# Fitting an antibody to a basic loop and its neighboring strands

The site on this target, a DUF3297 family protein from Burkholderiales, posed a mixed chemical problem. Lysines and an arginine lay among leucines and an aspartate, so a binder had to cover greasy surface while compensating charged groups for the water they would lose. All structures and binding effects described here were inferred by computation, and none was measured.

Target sequence: MNGTTQLPPLPDRLSIDPRSPHHVAAVFEHDVGIRLNDKERQDVEEYCISEGWIKVPAGKTLDRKGHPLLIKLKGKVEAFYR

Starting antibody Fv: VH: EVQLQESGAELMKPGASVKISCKATGYDIEEYSTEWIKQRPGHSLEWIGEIDLISEIIYYNEKVKGKVTFTADASSNTAYMQLSSLTSEDSAVYYCARLTYEDDYWGQGTTLTVSS VL: DIELTQSPATLSVTPGDSVSLSCRASQSVSKYLHWYQQKSHESPRLLIKYADQLDSGIPSRFSGSGSGTDFTLSINSVETEDFGVYFCQQSNSDTLTFGGGTKLDIK

Folding the sequences together gives this model.
């Protein structure tokens, strides 16, 4: 009998990058949403609720390897499961 | 105008440690990775690694793990590379660089000579 | 690591000659292959990015071609300022690597 998987608590700080110390693999088994100043964003690579910022791609700017350069946007941060 | 200014030449004895600085002007080092490259006399360029302050990820070439440590100070807009337990194989020119998809900026190079 | 093999090691030419320099990768680097020029006591200078894109301010006598594993830098009508060492560099992996270089000497 398959039960409902319990949702891990969303951490204060979370990164999609598996190499980050703030990566929590169990959270990414679920669909996570992020709001900055009450507006949802789809491009968030890392957030911190207590410090009030998200990290997102800096437009289309890329590094030499073709990976997005990031910028930090400050504001009220909320994380949630869909 | 983007510029990378490295610290001056160093003459060191084997076994010592040295810290090379790379001061950036014209941009914020928190917004780009800083690359470090070694070139021994008469040899090719060797990528040592990179530090990315936004992602807080540091990559070291496996060949230099335990030899090299990268740090940075955002308030002075300066990146640093420390080399430990120096040997004659560490005698080289060391470059810092900002390498993006679109463009390059290189420091002038820091010459390190390790001799007894 | 992706190994880059450059040939020839040294190329002696007279100004006005046209030359081609080879860089071969140990595995595909797609178009993530770049060419640098380095003169004595100078930092490397980017010439060609992403196999075939001329960097800003580089003379049009320089051109690049190739994809995957085999790449060529061409210099049409070499000028005296072109003598130095040429390196290829790949960026299709977490570890950036450079070729061993081709020295372009005056004959």

Residues are numbered sequentially along each chain, without an antibody numbering scheme.

## Around the target's R64 and K65

The first variant carried light-chain D94F, replacing an aspartate whose backbone hydrogen-bonded to target K65. The change loosened the predicted grip relative to the starting design. No reliable pose emerged, so the cause was uncertain, although losing a negative charge near a lysine may have contributed.

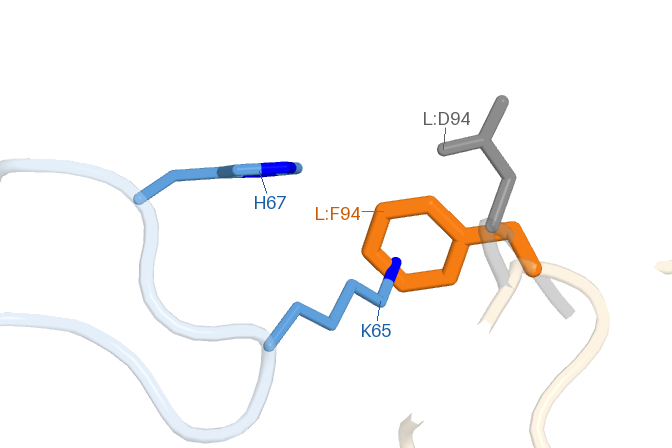
Light-chain D94F is laid onto the earlier pose near target K65 and H67, with the old side chain gray, the new one orange and target residues blue. Throughout, dashed lines are the polar contacts of just the one model drawn; the discussion ignores those that don't recur across predictions.

Heavy-chain E50W replaced a glutamate that formed a salt bridge with target K65. This variant seemed, in the prediction, to bind less strongly than the starting design. It could not be placed with confidence. Tryptophan removed the charge and added a large rigid ring, which may have been hard to accommodate.

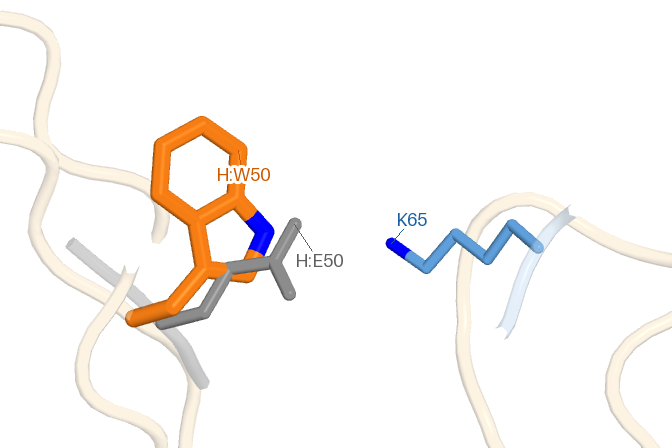
Heavy-chain E50W is laid onto the earlier pose beside target K65.

The next variant combined heavy-chain E50D and Y101R. Besides the glutamate's bridge to target K65, this involved a tyrosine that lay against target L62 and made backbone-to-backbone hydrogen bonds with L62 and D63. Predicted engagement persisted about unchanged, and neither change was kept. The aspartate preserved the salt bridge, while the arginine retained the packing and backbone bond with L62, though not the bond with D63. Backbone bonds can survive a side-chain swap, which probably helped.

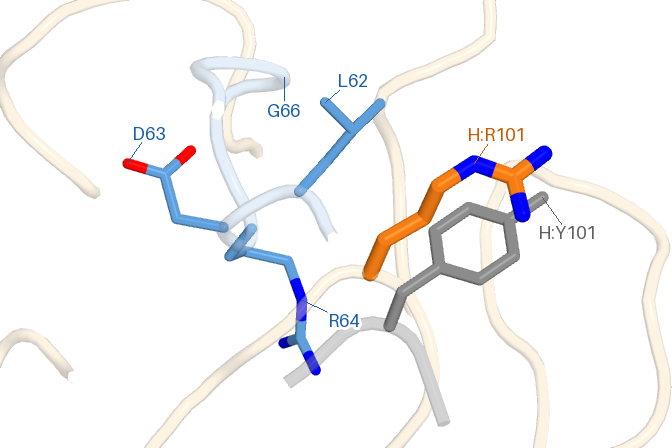
Heavy-chain Y101R is shown with target L62, D63, R64 and G66.

Heavy-chain D104N came with light-chain S91Y. The aspartate had formed a salt bridge with target R64, while the serine had hydrogen-bonded to the R64 backbone and touched R64 and K65. Computed binding went down, and no dependable pose was found. Neutralizing the arginine's partner or crowding its surroundings could each have been responsible.

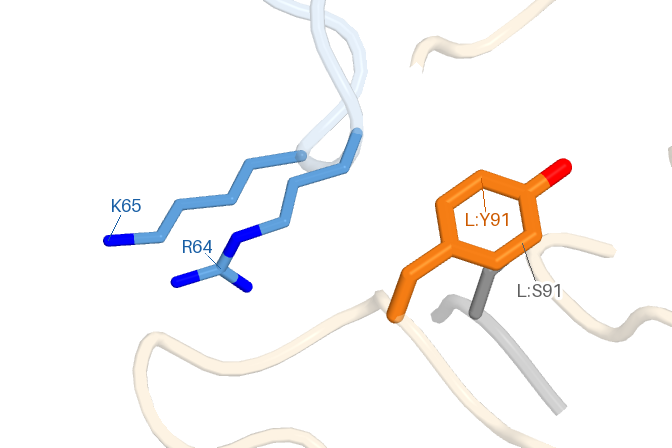
Light-chain S91Y is shown with target R64 and K65.

## The flanks of the loop, from L69 to K65

Heavy-chain Y32N altered a CDR-H1 tyrosine that rested on target L69. The modelled hold on the target weakened, leaving the starting design in place. There was no trustworthy pose to inspect, but a small polar asparagine would plausibly cover a leucine less well than an aromatic ring.

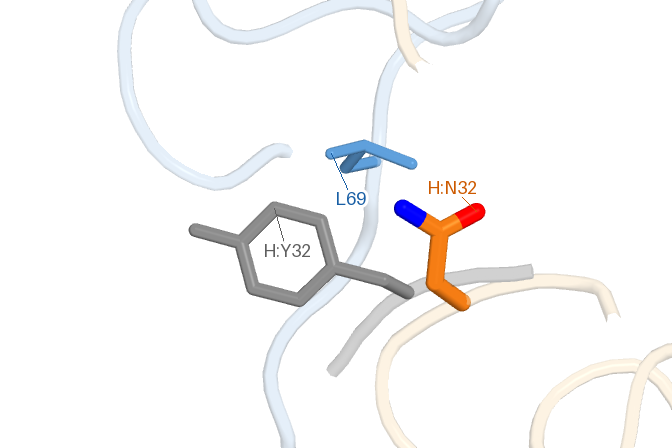
Heavy-chain Y32N is shown beside target L69.

Heavy-chain S33K and light-chain N92W changed two residues that had no consistent contact with the target. The variant was predicted to bind more strongly than the starting design, and both changes were carried forward. The new lysine lay against target D63 and L69 and formed a salt bridge with D63, whereas the tryptophan found no lasting contact. Lysine suited this spot, offering a hydrocarbon stem to the leucine and a positive tip to the aspartate. Its contribution, however, was not tested apart from the tryptophan's.

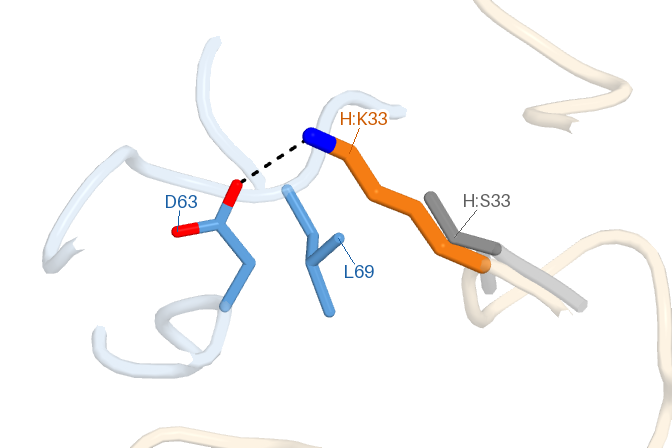
Heavy-chain S33K is shown with target D63 and L69.

Heavy-chain T100D was paired with light-chain Y32R. The threonine's backbone had hydrogen-bonded to target R64, and the tyrosine had leaned on target K65. Computed engagement stayed near that of the best design so far, and the pair was dropped. The aspartate kept the backbone bond, and the arginine bonded to the K65 backbone. Elsewhere, hydrogen bonds from heavy-chain Y101 and light-chain Y50 were lost, and heavy-chain E50 sat near the like-charged target D63, so gains and losses may have cancelled.

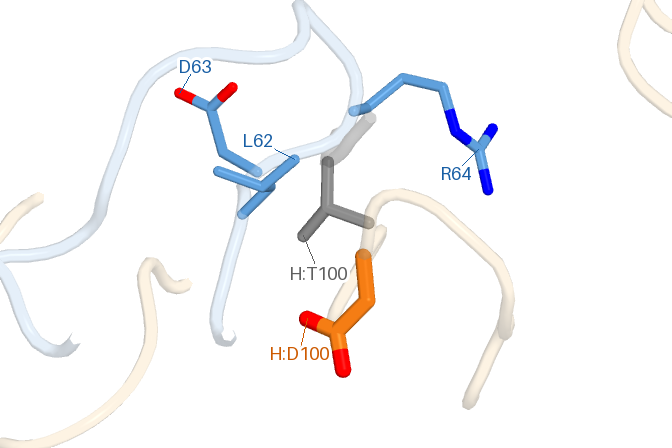
Heavy-chain T100D is shown with target L62, D63 and R64.

Light-chain Y32Q and D94Y changed two neighbors of target K65, one touching it and the other bonding to it through the backbone. Predicted binding was flat, and neither was retained. The glutamine only grazed the target, but the new tyrosine packed against K65 and the backbone of light-chain W92 bonded to it. These contacts may have offset losses that included the heavy-chain E50 salt bridge. In this setting, neither that bridge nor an acid at light-chain position 94 appeared essential.

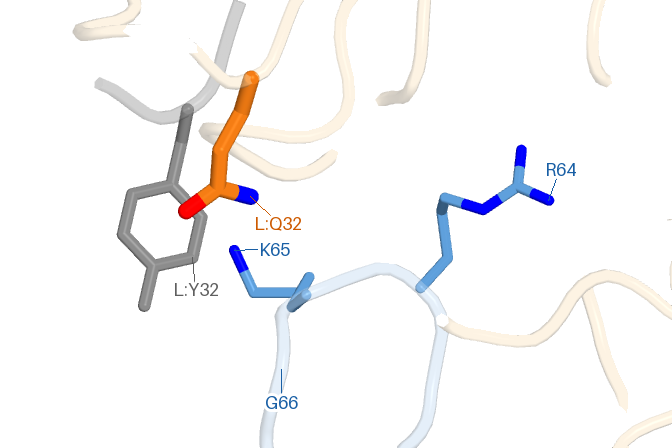
Light-chain Y32Q is shown with target R64, K65 and G66.

Light-chain Y50M and S91W replaced two residues that hydrogen-bonded to the backbone of target R64, the serine also touching R64 and K65. Under these changes, predicted binding was worse, with no convincing pose. Both hydroxyl groups were gone, and a large ring at position 91 may again have crowded the target loop.

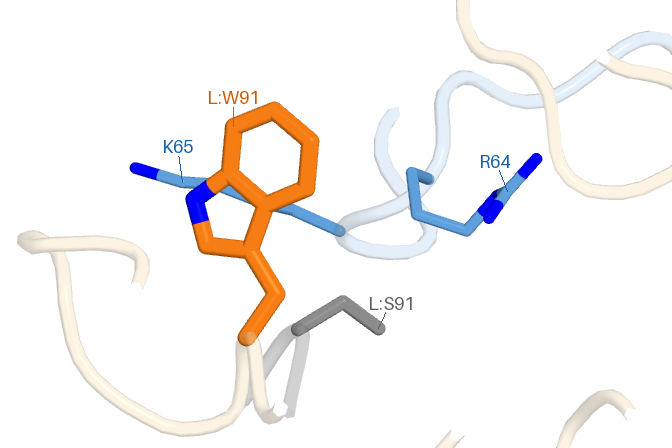
Light-chain S91W is shown with target R64 and K65.

## CDR-H2 and the target's strands

Heavy-chain D52E and I54G came together. The aspartate had made no stable contact, while the isoleucine had touched target K55 and L70 and bonded to K55 through its backbone. Predicted affinity was higher than for the best design so far, and both changes were adopted.

The longer glutamate reached the backbone of target L70 with a hydrogen bond, and the glycine made a backbone-to-backbone bond with target K72. Heavy-chain S55 settled against L70, and heavy-chain E56 moved its salt bridge from target R13 to K72. Extra reach and glycine's flexibility may together have let CDR-H2 fit along the strand.

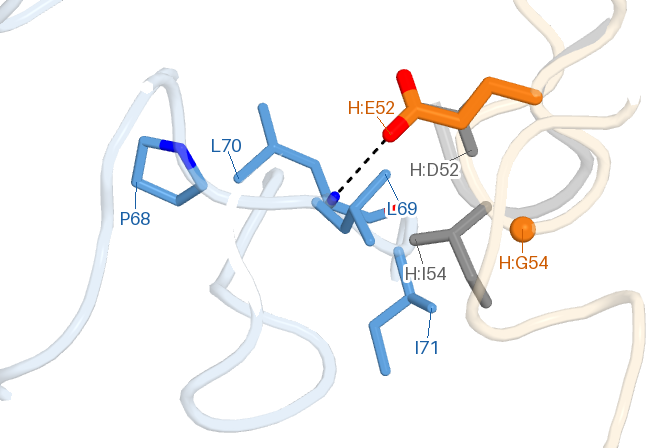
Heavy-chain I54G and D52E are shown with target P68, L69, L70 and I71, with the old binder laid onto the new pose.

Heavy-chain I57T altered an isoleucine that only brushed target K55. The predicted grip tightened, and the change was kept. The threonine hydrogen-bonded to K55. Because this change came alone, the gain belonged to it, probably because a hydroxyl gave the lysine a polar partner where there had been only hydrocarbon.

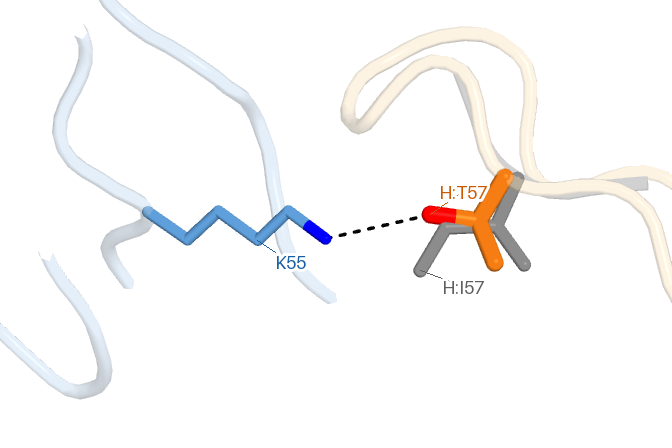
Heavy-chain I57T is shown beside target K55.

## The aromatic rim around the loop

Light-chain Y50H replaced the tyrosine that bonded to the backbone of target R64. The modelled variant seemed to bind about as strongly as the best design so far and was set aside. The histidine made no persistent contact, and at target K65, light-chain L96 gained packing while light-chain D94 lost a salt bridge. The tyrosine's bond thus looked dispensable, which cast more suspicion on S91W in the earlier pair.

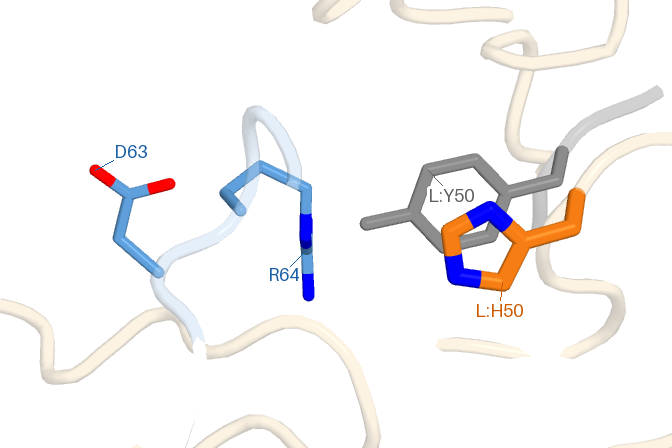
Light-chain Y50H is shown with target D63 and R64.

Heavy-chain L99F and light-chain Y32W enlarged residues that lay against target R64 and K65, respectively. Predicted engagement remained much the same, so neither was carried forward. The phenylalanine still touched R64, and the tryptophan spread across target R64, K65 and G66. These positions apparently had room for larger rings but gained little from them.

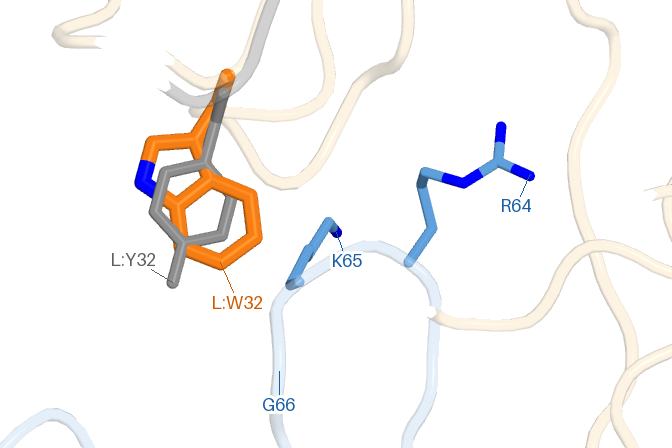
Light-chain Y32W is shown with target R64, K65 and G66.

## Charge pairs and CDR-H3

Heavy-chain K33L and E56L replaced two charged residues. The lysine had touched target D63 and L69 and bridged to D63, while the glutamate had lain against target K72 and bridged to K72 and K74. Computed binding went down. L33 preserved the packing on D63 and L69, but L56 scarcely reached K72, and neither could form a salt bridge. Charge pairing therefore seemed to matter at one or both positions.

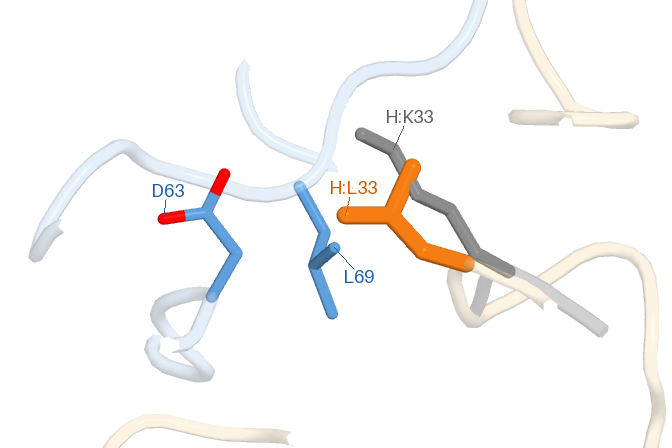
Heavy-chain K33L is shown with target D63 and L69.

Heavy-chain E52D was combined with heavy-chain T100H. The glutamate had touched target L70 and bonded to its backbone, and the threonine had touched target T61 and bonded through its own backbone to R64. Under this pair, predicted binding was far worse. The shorter aspartate nearly lost touch with L70. The histidine kept the threonine's contacts and added a bond to the target L62 backbone, but heavy-chain Y101 lost its backbone bond with target D63. Lost reach, a disturbed CDR-H3 or both could have caused the drop.

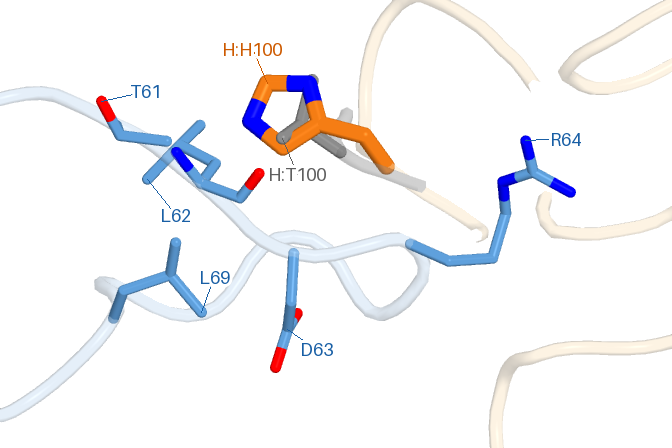
Heavy-chain T100H is shown with target T61, L62, D63, R64 and L69.

Heavy-chain D104Y and light-chain S91L replaced the salt-bridge partner of target R64 and the serine bonded to its backbone. Expected affinity was far lower than for the best design so far. The tyrosine hardly met R64, and the leucine touched it without a hydrogen bond. Heavy-chain L99 and T100 also lost their contacts with R64, which now paired with heavy-chain E50 close to the positive heavy-chain K33. The arginine appeared to have been displaced from its pocket between the chains.

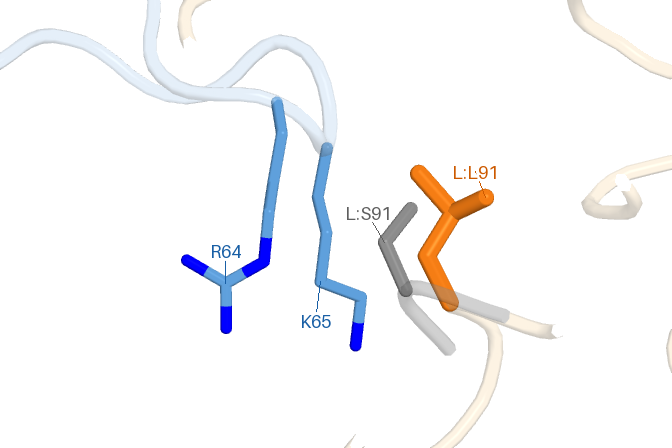
Light-chain S91L is shown with target R64 and K65.

Heavy-chain T100P changed only the threonine that touched target T61 and bonded through its backbone to target R64. The predicted grip loosened greatly, and no credible pose was obtained. Aspartate and histidine had both preserved that backbone bond, so proline's ring may have denied CDR-H3 the shape it needed.

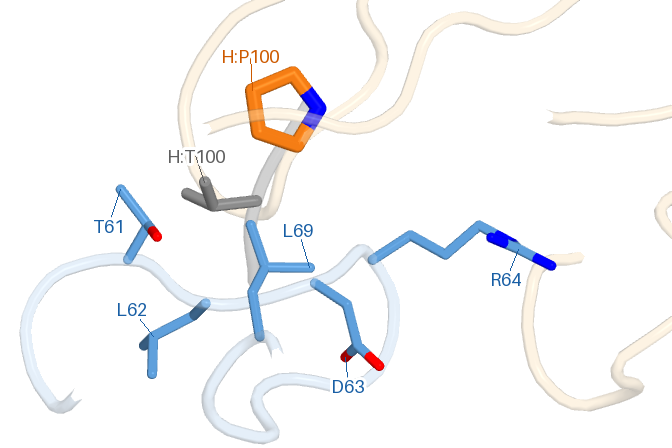
Heavy-chain T100P is shown with target T61, L62, D63, R64 and L69.

## The whole interface

The best design overall carried heavy-chain S33K, D52E, I54G and I57T with light-chain N92W. It was predicted to bind far better than the starting design, although confidence in its modelled interface was only moderate.

Final design: VH: EVQLQESGAELMKPGASVKISCKATGYDIEEYKTEWIKQRPGHSLEWIGEIELGSETIYYNEKVKGKVTFTADASSNTAYMQLSSLTSEDSAVYYCARLTYEDDYWGQGTTLTVSS VL: DIELTQSPATLSVTPGDSVSLSCRASQSVSKYLHWYQQKSHESPRLLIKYADQLDSGIPSRFSGSGSGTDFTLSINSVETEDFGVYFCQQSWSDTLTFGGGTKLDIK

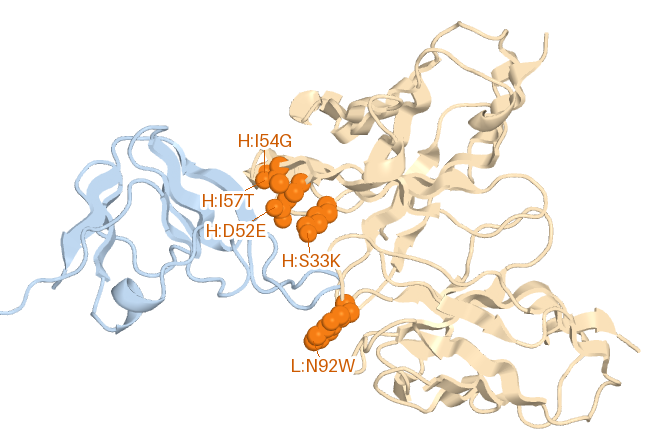
The final complex is shown with the target pale blue, the binder pale orange and the side chains that differ from the start as orange spheres.

The predictions favored a polar pocket for target R64, with an acid at heavy-chain 104, a small serine at light-chain 91, and hydrogen bonds from light-chain Y36 and Q89. Beside it, they favored an aromatic ring at heavy-chain 32 over target L69 and a lysine at heavy-chain 33 facing target D63. Along the strands, the preferred heavy chain had a glutamate at 52 reaching target L70, a glycine at 54, an acid at 56 for target K72 and K74, and a threonine at 57 for target K55. Several of these preferences rested on paired changes, leaving their individual weights uncertain.

Light-chain 32 and heavy-chain 99 and 101 tolerated the replacements tried, as light-chain 50 tolerated histidine, without predicted gain. The predictions argued against bulk at light-chain 91, tryptophan at heavy-chain 50, a lone change to phenylalanine at light-chain 94, proline at heavy-chain 100, and trading the charges at heavy-chain 33 and 56 for plain hydrocarbon.